# Mutations at the interface of an antibody Fv and a cupin domain

The target was a cupin type-2 domain-containing protein from Pseudomonadota.

Target sequence: MKEGKRELRLEGIQSETVMDGADMRARVYTLAAGQRIPWHYHSKIADAFFCLDGPMVVETRAPGAKHLLHAGDRCTVPPMTAHCVYGANDGSCKYLILQGVGEYDNHAVGG

Starting Fv, numbered sequentially along each chain: VH: EVQLVESGGGLVQPGGSLRLSCAASGFTLSDYLMHWVRQAPGKGLEWVASIFASRSYTSYADSVKGRFTISADTSKNTAYLQMNSLRAEDTAVYYCARELFKGDFGIVGGGMAYWGQGTLVTVSS VL: DIQMTQSPSSLSASVGDRVTITCRASQSNRDGTLAWYQQKPGKAPKLLIYSDDYLLSGVPSRFSGSRSGTDFTLTISSLQPEDFATYYCQQDNLGESYTFGQGTKVELK

Here is the predicted structure of the unmutated complex.
Amino acid sequence: MKEGKRELRLEGIQSETVMDGADMRARVYTLAAGQRIPWHYHSKIADAFFCLDGPMVVETRAPGAKHLLHAGDRCTVPPMTAHCVYGANDGSCKYLILQGVGEYDNHAVGG
Amino acid sequence: EVQLVESGGGLVQPGGSLRLSCAASGFTLSDYLMHWVRQAPGKGLEWVASIFASRSYTSYADSVKGRFTISADTSKNTAYLQMNSLRAEDTAVYYCARELFKGDFGIVGGGMAYWGQGTLVTVSS
Amino acid sequence: DIQMTQSPSSLSASVGDRVTITCRASQSNRDGTLAWYQQKPGKAPKLLIYSDDYLLSGVPSRFSGSRSGTDFTLTISSLQPEDFATYYCQQDNLGESYTFGQGTKVELK
Repeated sequence: MKEGKRELRLEGIQSETVMDGADMRARVYTLAAGQRIPWHYHSKIADAFFCLDGPMVVETRAPGAKHLLHAGDRCTVPPMTAHCVYGANDGSCKYLILQGVGEYDNHAVGG
Repeated sequence: EVQLVESGGGLVQPGGSLRLSCAASGFTLSDYLMHWVRQAPGKGLEWVASIFASRSYTSYADSVKGRFTISADTSKNTAYLQMNSLRAEDTAVYYCARELFKGDFGIVGGGMAYWGQGTLVTVSS
Repeated sequence: DIQMTQSPSSLSASVGDRVTITCRASQSNRDGTLAWYQQKPGKAPKLLIYSDDYLLSGVPSRFSGSRSGTDFTLTISSLQPEDFATYYCQQDNLGESYTFGQGTKVELK
């Protein structure tokens, strides 16, 4: 693993640390209208998304899928799966994300 | 092997009712967004209704709201379309279709990957 | 409500021709998906392309999908006799509605 161990560093995206452990972490993200988490993947960990205020979309590649989540819905993105997160129809959203189990990294990809 | 088998079509007078069934096998019906899509003779495809039984989610085309009801019996792995107040323009082959991706705890779109062979509904005097 | 305008409504082509069919969404469906279907007379539709441009497993590689803004394109790179059919696009507005284009009949000349 060479260059993929960077933290997500998007200006203006609200995040709140809920818990940090040795090999996983929990965060709450708030995306304003039009904001999105850009395309990326993790090499070792999964992302478990729990929608708190939706609707929101978790979009993946390989397979190409769009997961629509309302409040109370969830989905999990496995390691090595590129994904992008945004509020549905360019709206706002809020979600809890559990990231683990393992060392966090972030590999930005195009798109 | 994923299979969808529609039944319940037939000839009915205007104002009548029919109940269509879509028996699913090879997968758990409540894990997927399920659709009814119809095709009038010589015409294109028209979406009718959808159900995601795990979340009690339903949606309907404007042309059928208030007249048609989509439902599911998960113990029988079967979806239903109750059609009331039938009109001549409801004459069509009715297909049952399943989305490609499992929608475990949220709705997943992408495309209607599995289709039944359809059941004909004819509404005429 | 997103309208799908499909063009052309019909075309005639020879075996080996490149065929292009276009669907236009009335507004951006960035958050929705678009699928392409093939239908032969007397048969149920068959999914070809899902999620805009992903080829469903088992569909010949001569089929491809693409997106440019609100325009979506199905291309058959070298038409085969078995490709004589009607083609439909279909948008998914994140589970709210599922609008089909009116179809394109491809006739083998």

Nothing was measured in the laboratory: every structure and every outcome came from computational prediction.

## CDR-H3 and the light-chain loops

The first mutant combined heavy-chain F to V at position 105, I to G at 107 and V to G at 108, and the predicted call against the starting design was far worse. In CDR-H3, F105 and I107 had formed backbone hydrogen bonds with target R74 and L68, while F105 lay against R74 and V108 against target H67. The mutant could not be placed reliably. Smaller side chains and flexible glycines may have loosened this strand-like pairing.

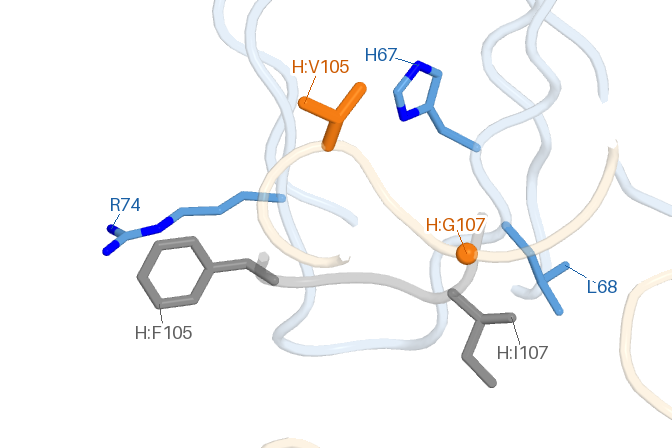
Heavy-chain F to V at 105 and I to G at 107, overlaid on the earlier pose near target H67, L68 and R74, with old side chains gray, new ones orange and target residues blue. Only one of the repeated predictions is pictured each time, with dashes for its possible hydrogen bonds; a bond that most other predictions lack is treated as absent in the text.

With light-chain D to Y at position 31, affinity probably sank below the running best. This CDR-L1 aspartate had rested on target Y86 and A88 and hydrogen-bonded to the backbone of N89. The mutant's pose was uncertain, but the site may suit a compact acid better than a bulky ring.

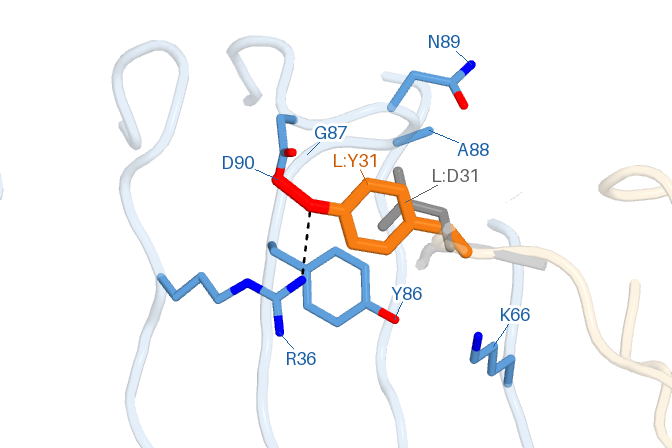
Light-chain D to Y at 31, near target Y86, A88 and N89.

Light-chain N to Y at position 93 appeared, in the model, to improve binding. The CDR-L3 asparagine had made no persistent contact, whereas tyrosine hydrogen-bonded to target N89, probably helped by its longer reach. Light-chain S51 and L94 gained packing on target G64 and K66, respectively, although light-chain D31 lost its contact with target Y86. This mutant became the running best.

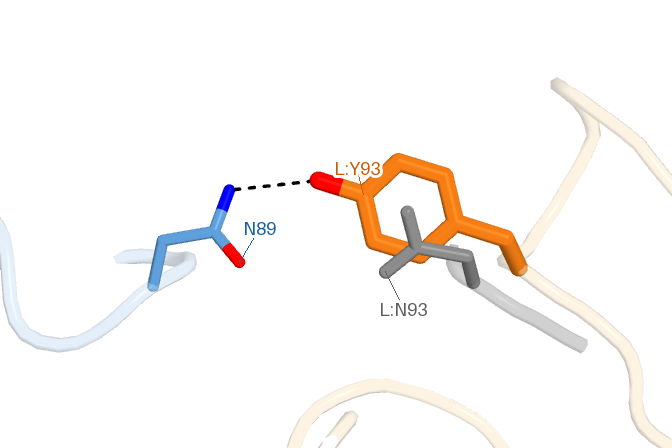
Light-chain N to Y at 93, beside target N89.

## Aromatic and charged contacts across both chains

Heavy-chain F to Y at position 105, with light-chain R to K at 30 and Y to D at 50, was predicted to leave a far poorer binder than the running best. Light-chain R30 had formed a salt bridge with target D90 and a hydrogen bond from its backbone to K66, despite lying near the like-charged R36. The binder's framework Y50 had covered target G64, which a small, charged aspartate would probably do poorly. With no dependable pose, the loss could not be assigned to one mutation.

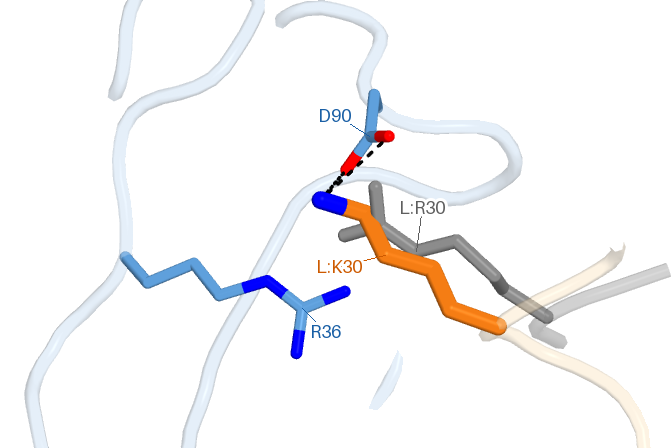
Light-chain R to K at 30, near target R36 and D90.

With heavy-chain F to Q at position 101, V to Y at 108 and light-chain D to E at 31 swapped in, the binder was expected to be much weaker. Heavy-chain F101 had lain across target P63, G64 and A65, small residues well suited to a flat, nonpolar ring. The other mutations enlarged side chains already touching the target, at H67 and at V57 and A88. Lost packing and crowding were both plausible, but the pose was unresolved.

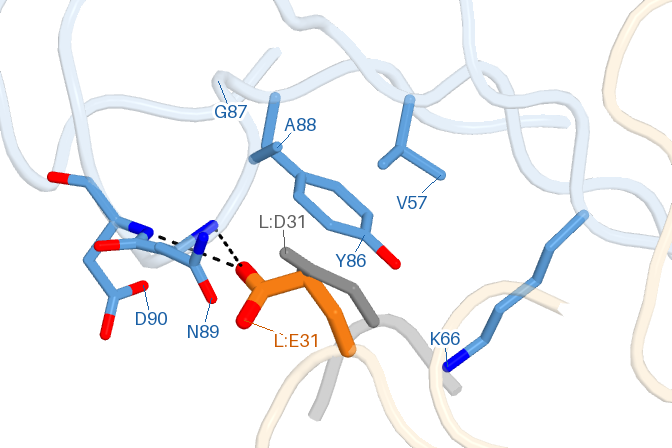
Light-chain D to E at 31, near target V57, A88 and N89.

The mutant carrying heavy-chain F to Y at position 101 and light-chain R to V at 30 and L to A at 94 bound far worse in the prediction. Valine could not reproduce the salt bridge to target D90, and alanine offered little to replace leucine's packing on target K66 and L68. No trustworthy pose emerged, and the effect of the added hydroxyl at 101 remained unknown.

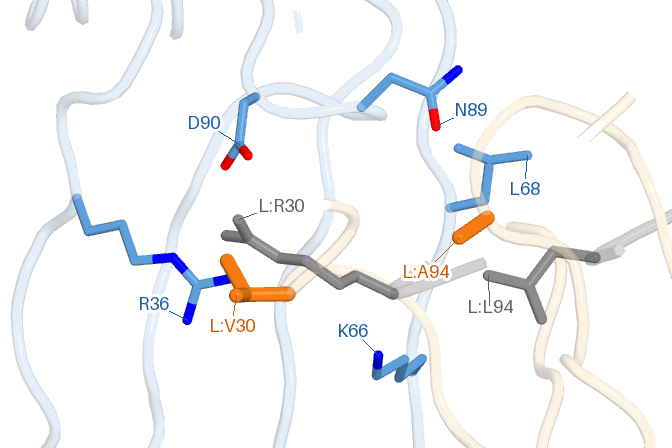
Light-chain R to V at 30 and L to A at 94, near target K66, L68 and D90.

For heavy-chain F to V at position 105, with light-chain T to S at 33 and Y to D at 93, the computed call was far worse. The original residues had contacted target R74, K66 and N89, respectively, and the mutant had no settled pose. Losing both aromatic rings may have mattered, although neither loss was tested alone.

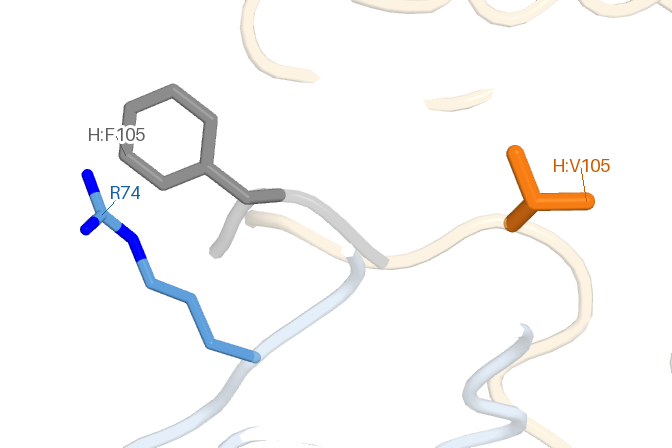
Heavy-chain F to V at 105, overlaid on the earlier pose beside target R74.

Heavy-chain F to E at position 105 and I to W at 107, with light-chain T to F at 33, probably sank affinity far below the running best. Glutamate might have paired with target R74, but it replaced the ring that had packed there. The new aromatics may have crowded target L68 and K66, though the pose was too uncertain to tell.

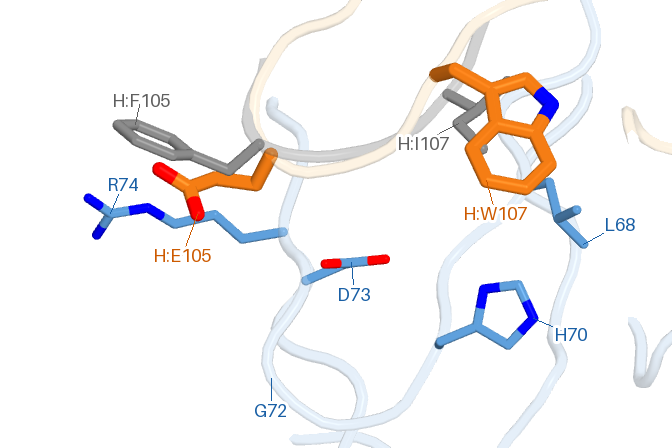
Heavy-chain F to E at 105 and I to W at 107, near target L68 and R74.

## The heavy chain around target H67 and D73

Heavy-chain R to H at position 55 appeared to impair modelled binding. The CDR-H2 arginine had formed a salt bridge with target D73, which histidine only grazed. Shorter and mostly uncharged, histidine probably lacked both the reach and the charge for this partner.

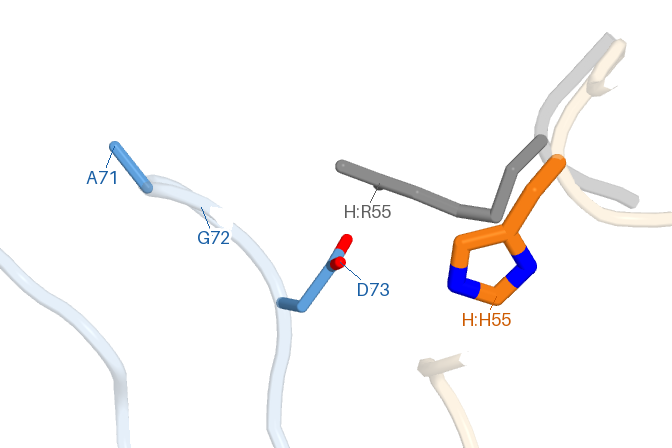
Heavy-chain R to H at 55, beside target D73.

Against the running best, heavy-chain V to S at position 108 was predicted to give a poorer binder. Serine exchanged valine's packing on target H67 for a hydrogen bond, and light-chain S51 lost its packing on target G64. Nonpolar contact with the histidine ring seemed to be worth more than the new bond.

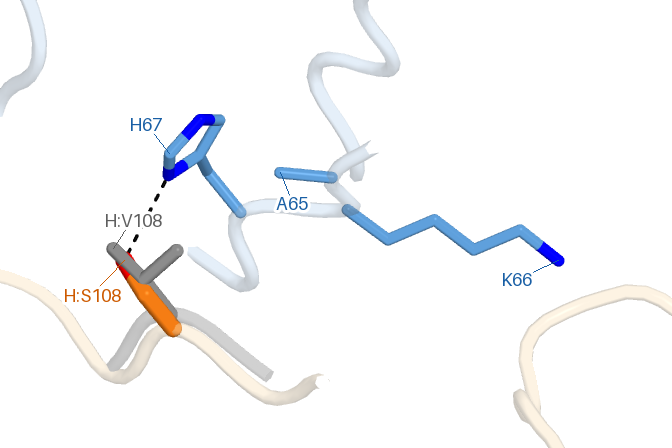
Heavy-chain V to S at 108, beside target H67.

Swapping in heavy-chain R to W at position 55 and I to Y at 107 gave a much weaker predicted binder. Tryptophan could not supply the charge for target D73, and tyrosine added bulk where the binder's backbone had paired with target L68. Either may have contributed, and no reliable pose was available to separate them.

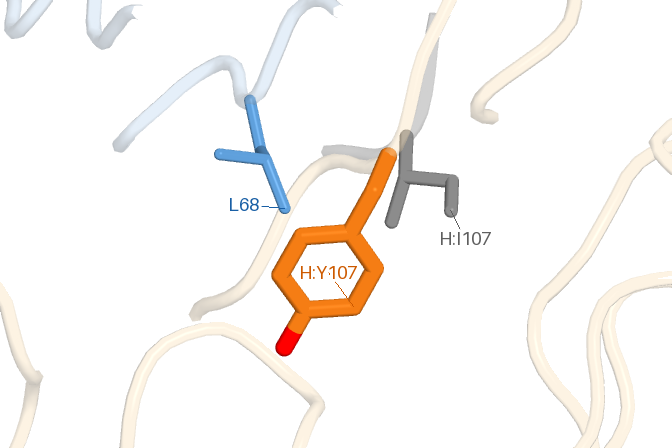
Heavy-chain I to Y at 107, beside target L68.

## Contacts around target H70, K66 and N89

The mutant with heavy-chain Y to R at position 57 and light-chain Y to F at 93 and L to V at 94 was computed to bind better. Heavy-chain Y57 had lacked a stable contact, whereas arginine lay against target H70 and formed a salt bridge with D73. In the light chain, F93 gave up the hydrogen bond and only brushed target N89, V94 kept the packing on target K66 and L68, and the D31 backbone gained a hydrogen bond to K66. The hydroxyl at 93 thus seemed dispensable here. The gain belonged to the three mutations jointly, and all entered the running best.

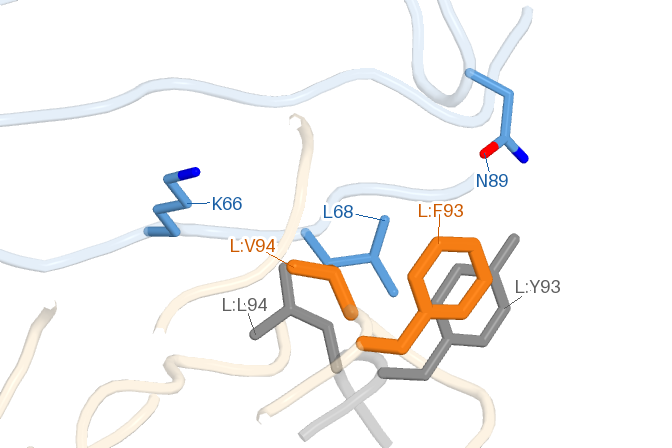
Light-chain L to V at 94 and Y to F at 93, near target K66, L68 and N89.

For heavy-chain R to K at position 57, the predicted call was far worse. Lysine kept the charge but held neither target H70 nor D73, and new contacts from heavy-chain D104 to target C75 and T76 did not compensate. Arginine's flat guanidinium group probably suited this site better. The lost contacts did not fully explain the size of the drop, since the earlier tyrosine had lacked them too.

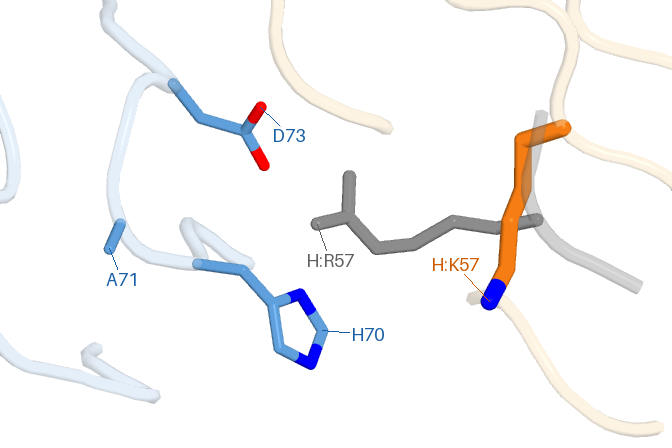
Heavy-chain R to K at 57, near target H70 and D73.

With heavy-chain G to I at position 109 and light-chain T to S at 33, affinity probably rose far above the running best. Isoleucine retained glycine's backbone pairing with target K66, while serine made only marginal contact where threonine had packed on that lysine. Heavy-chain I107 gained packing on target L68, and light-chain E96 a hydrogen bond to target N89. Contacts were lost between heavy-chain F101 and target G64, and from light-chain R30 and D31 to target K66 and A88, respectively. Replacing glycine may have stiffened CDR-H3, but the contacts did not clearly explain so large a gain, and neither mutation was isolated. Both were carried forward.

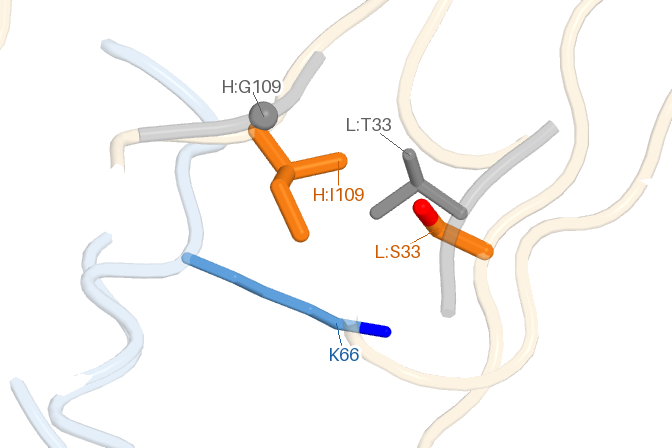
Heavy-chain G to I at 109 and light-chain T to S at 33, around target K66.

Light-chain R to Q at position 30 and D to G at 31 appeared to impair predicted binding. Glutamine removed the like-charge pairing with target R36, hydrogen-bonded to it, and engaged N89 and D90. Glycine, however, lost aspartate's salt bridge to target R36, its backbone bond to K66 and most of its contact with Y86. Elsewhere, light-chain D52 gained a salt bridge to target K66, while heavy-chain I107 lost its packing on target L68. Removing D31 may have outweighed the gains, in keeping with the other mutants at that position.

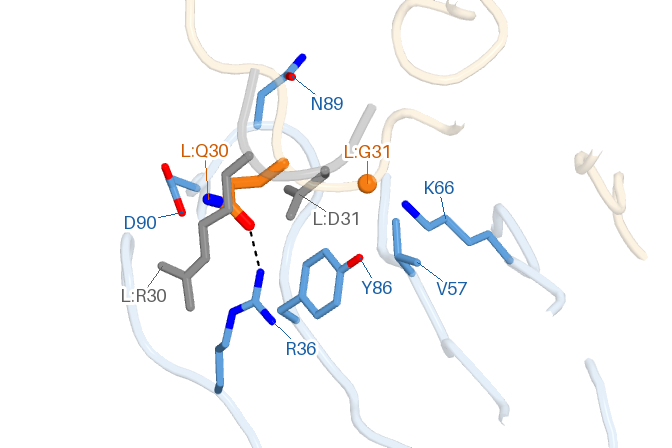
Light-chain R to Q at 30 and D to G at 31, with the old binder overlaid on the new pose near target R36, K66, Y86 and N89.

## The interface as a whole

The best design carried heavy-chain R57 and I109 with light-chain S33, F93 and V94. It had a confidently modelled interface and was predicted to bind far better than the starting Fv.

Its sequence was: VH: EVQLVESGGGLVQPGGSLRLSCAASGFTLSDYLMHWVRQAPGKGLEWVASIFASRSRTSYADSVKGRFTISADTSKNTAYLQMNSLRAEDTAVYYCARELFKGDFGIVIGGMAYWGQGTLVTVSS VL: DIQMTQSPSSLSASVGDRVTITCRASQSNRDGSLAWYQQKPGKAPKLLIYSDDYLLSGVPSRFSGSRSGTDFTLTISSLQPEDFATYYCQQDFVGESYTFGQGTKVELK

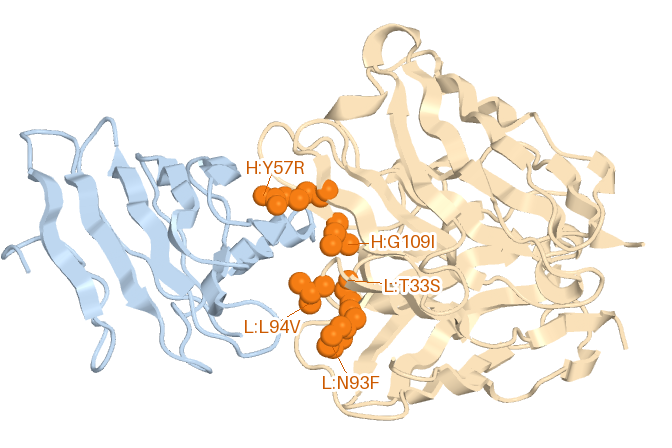
The whole complex, with the target pale blue, the binder pale orange and side chains that differ from the start as orange spheres.

The predictions favored a CDR-H3 whose backbone paired with target R74, L68 and K66 through nonpolar F105, I107 and I109, with V108 packed on target H67. In CDR-H2 they favored arginine at both 55 and 57, facing target D73 and H70. Heavy-chain F101 and light-chain Y50 and Y54 provided aromatic cover for target A62 to A65, although none was tested alone. The light chain did best with aspartate at 31 near target R36 and Y86, an aromatic ring at 93 near target N89, and a branched nonpolar residue at 94 on target L68.

Single mutations argued against histidine at heavy-chain 55, lysine at 57, serine at 108 and tyrosine at light-chain 31. Combined mutations also cautioned, less directly, against replacing heavy-chain F105 or putting glycine or a large ring at 107 or 108. The predicted gains came from mutants that kept this core intact and included a change at a position whose side chain had made little contact.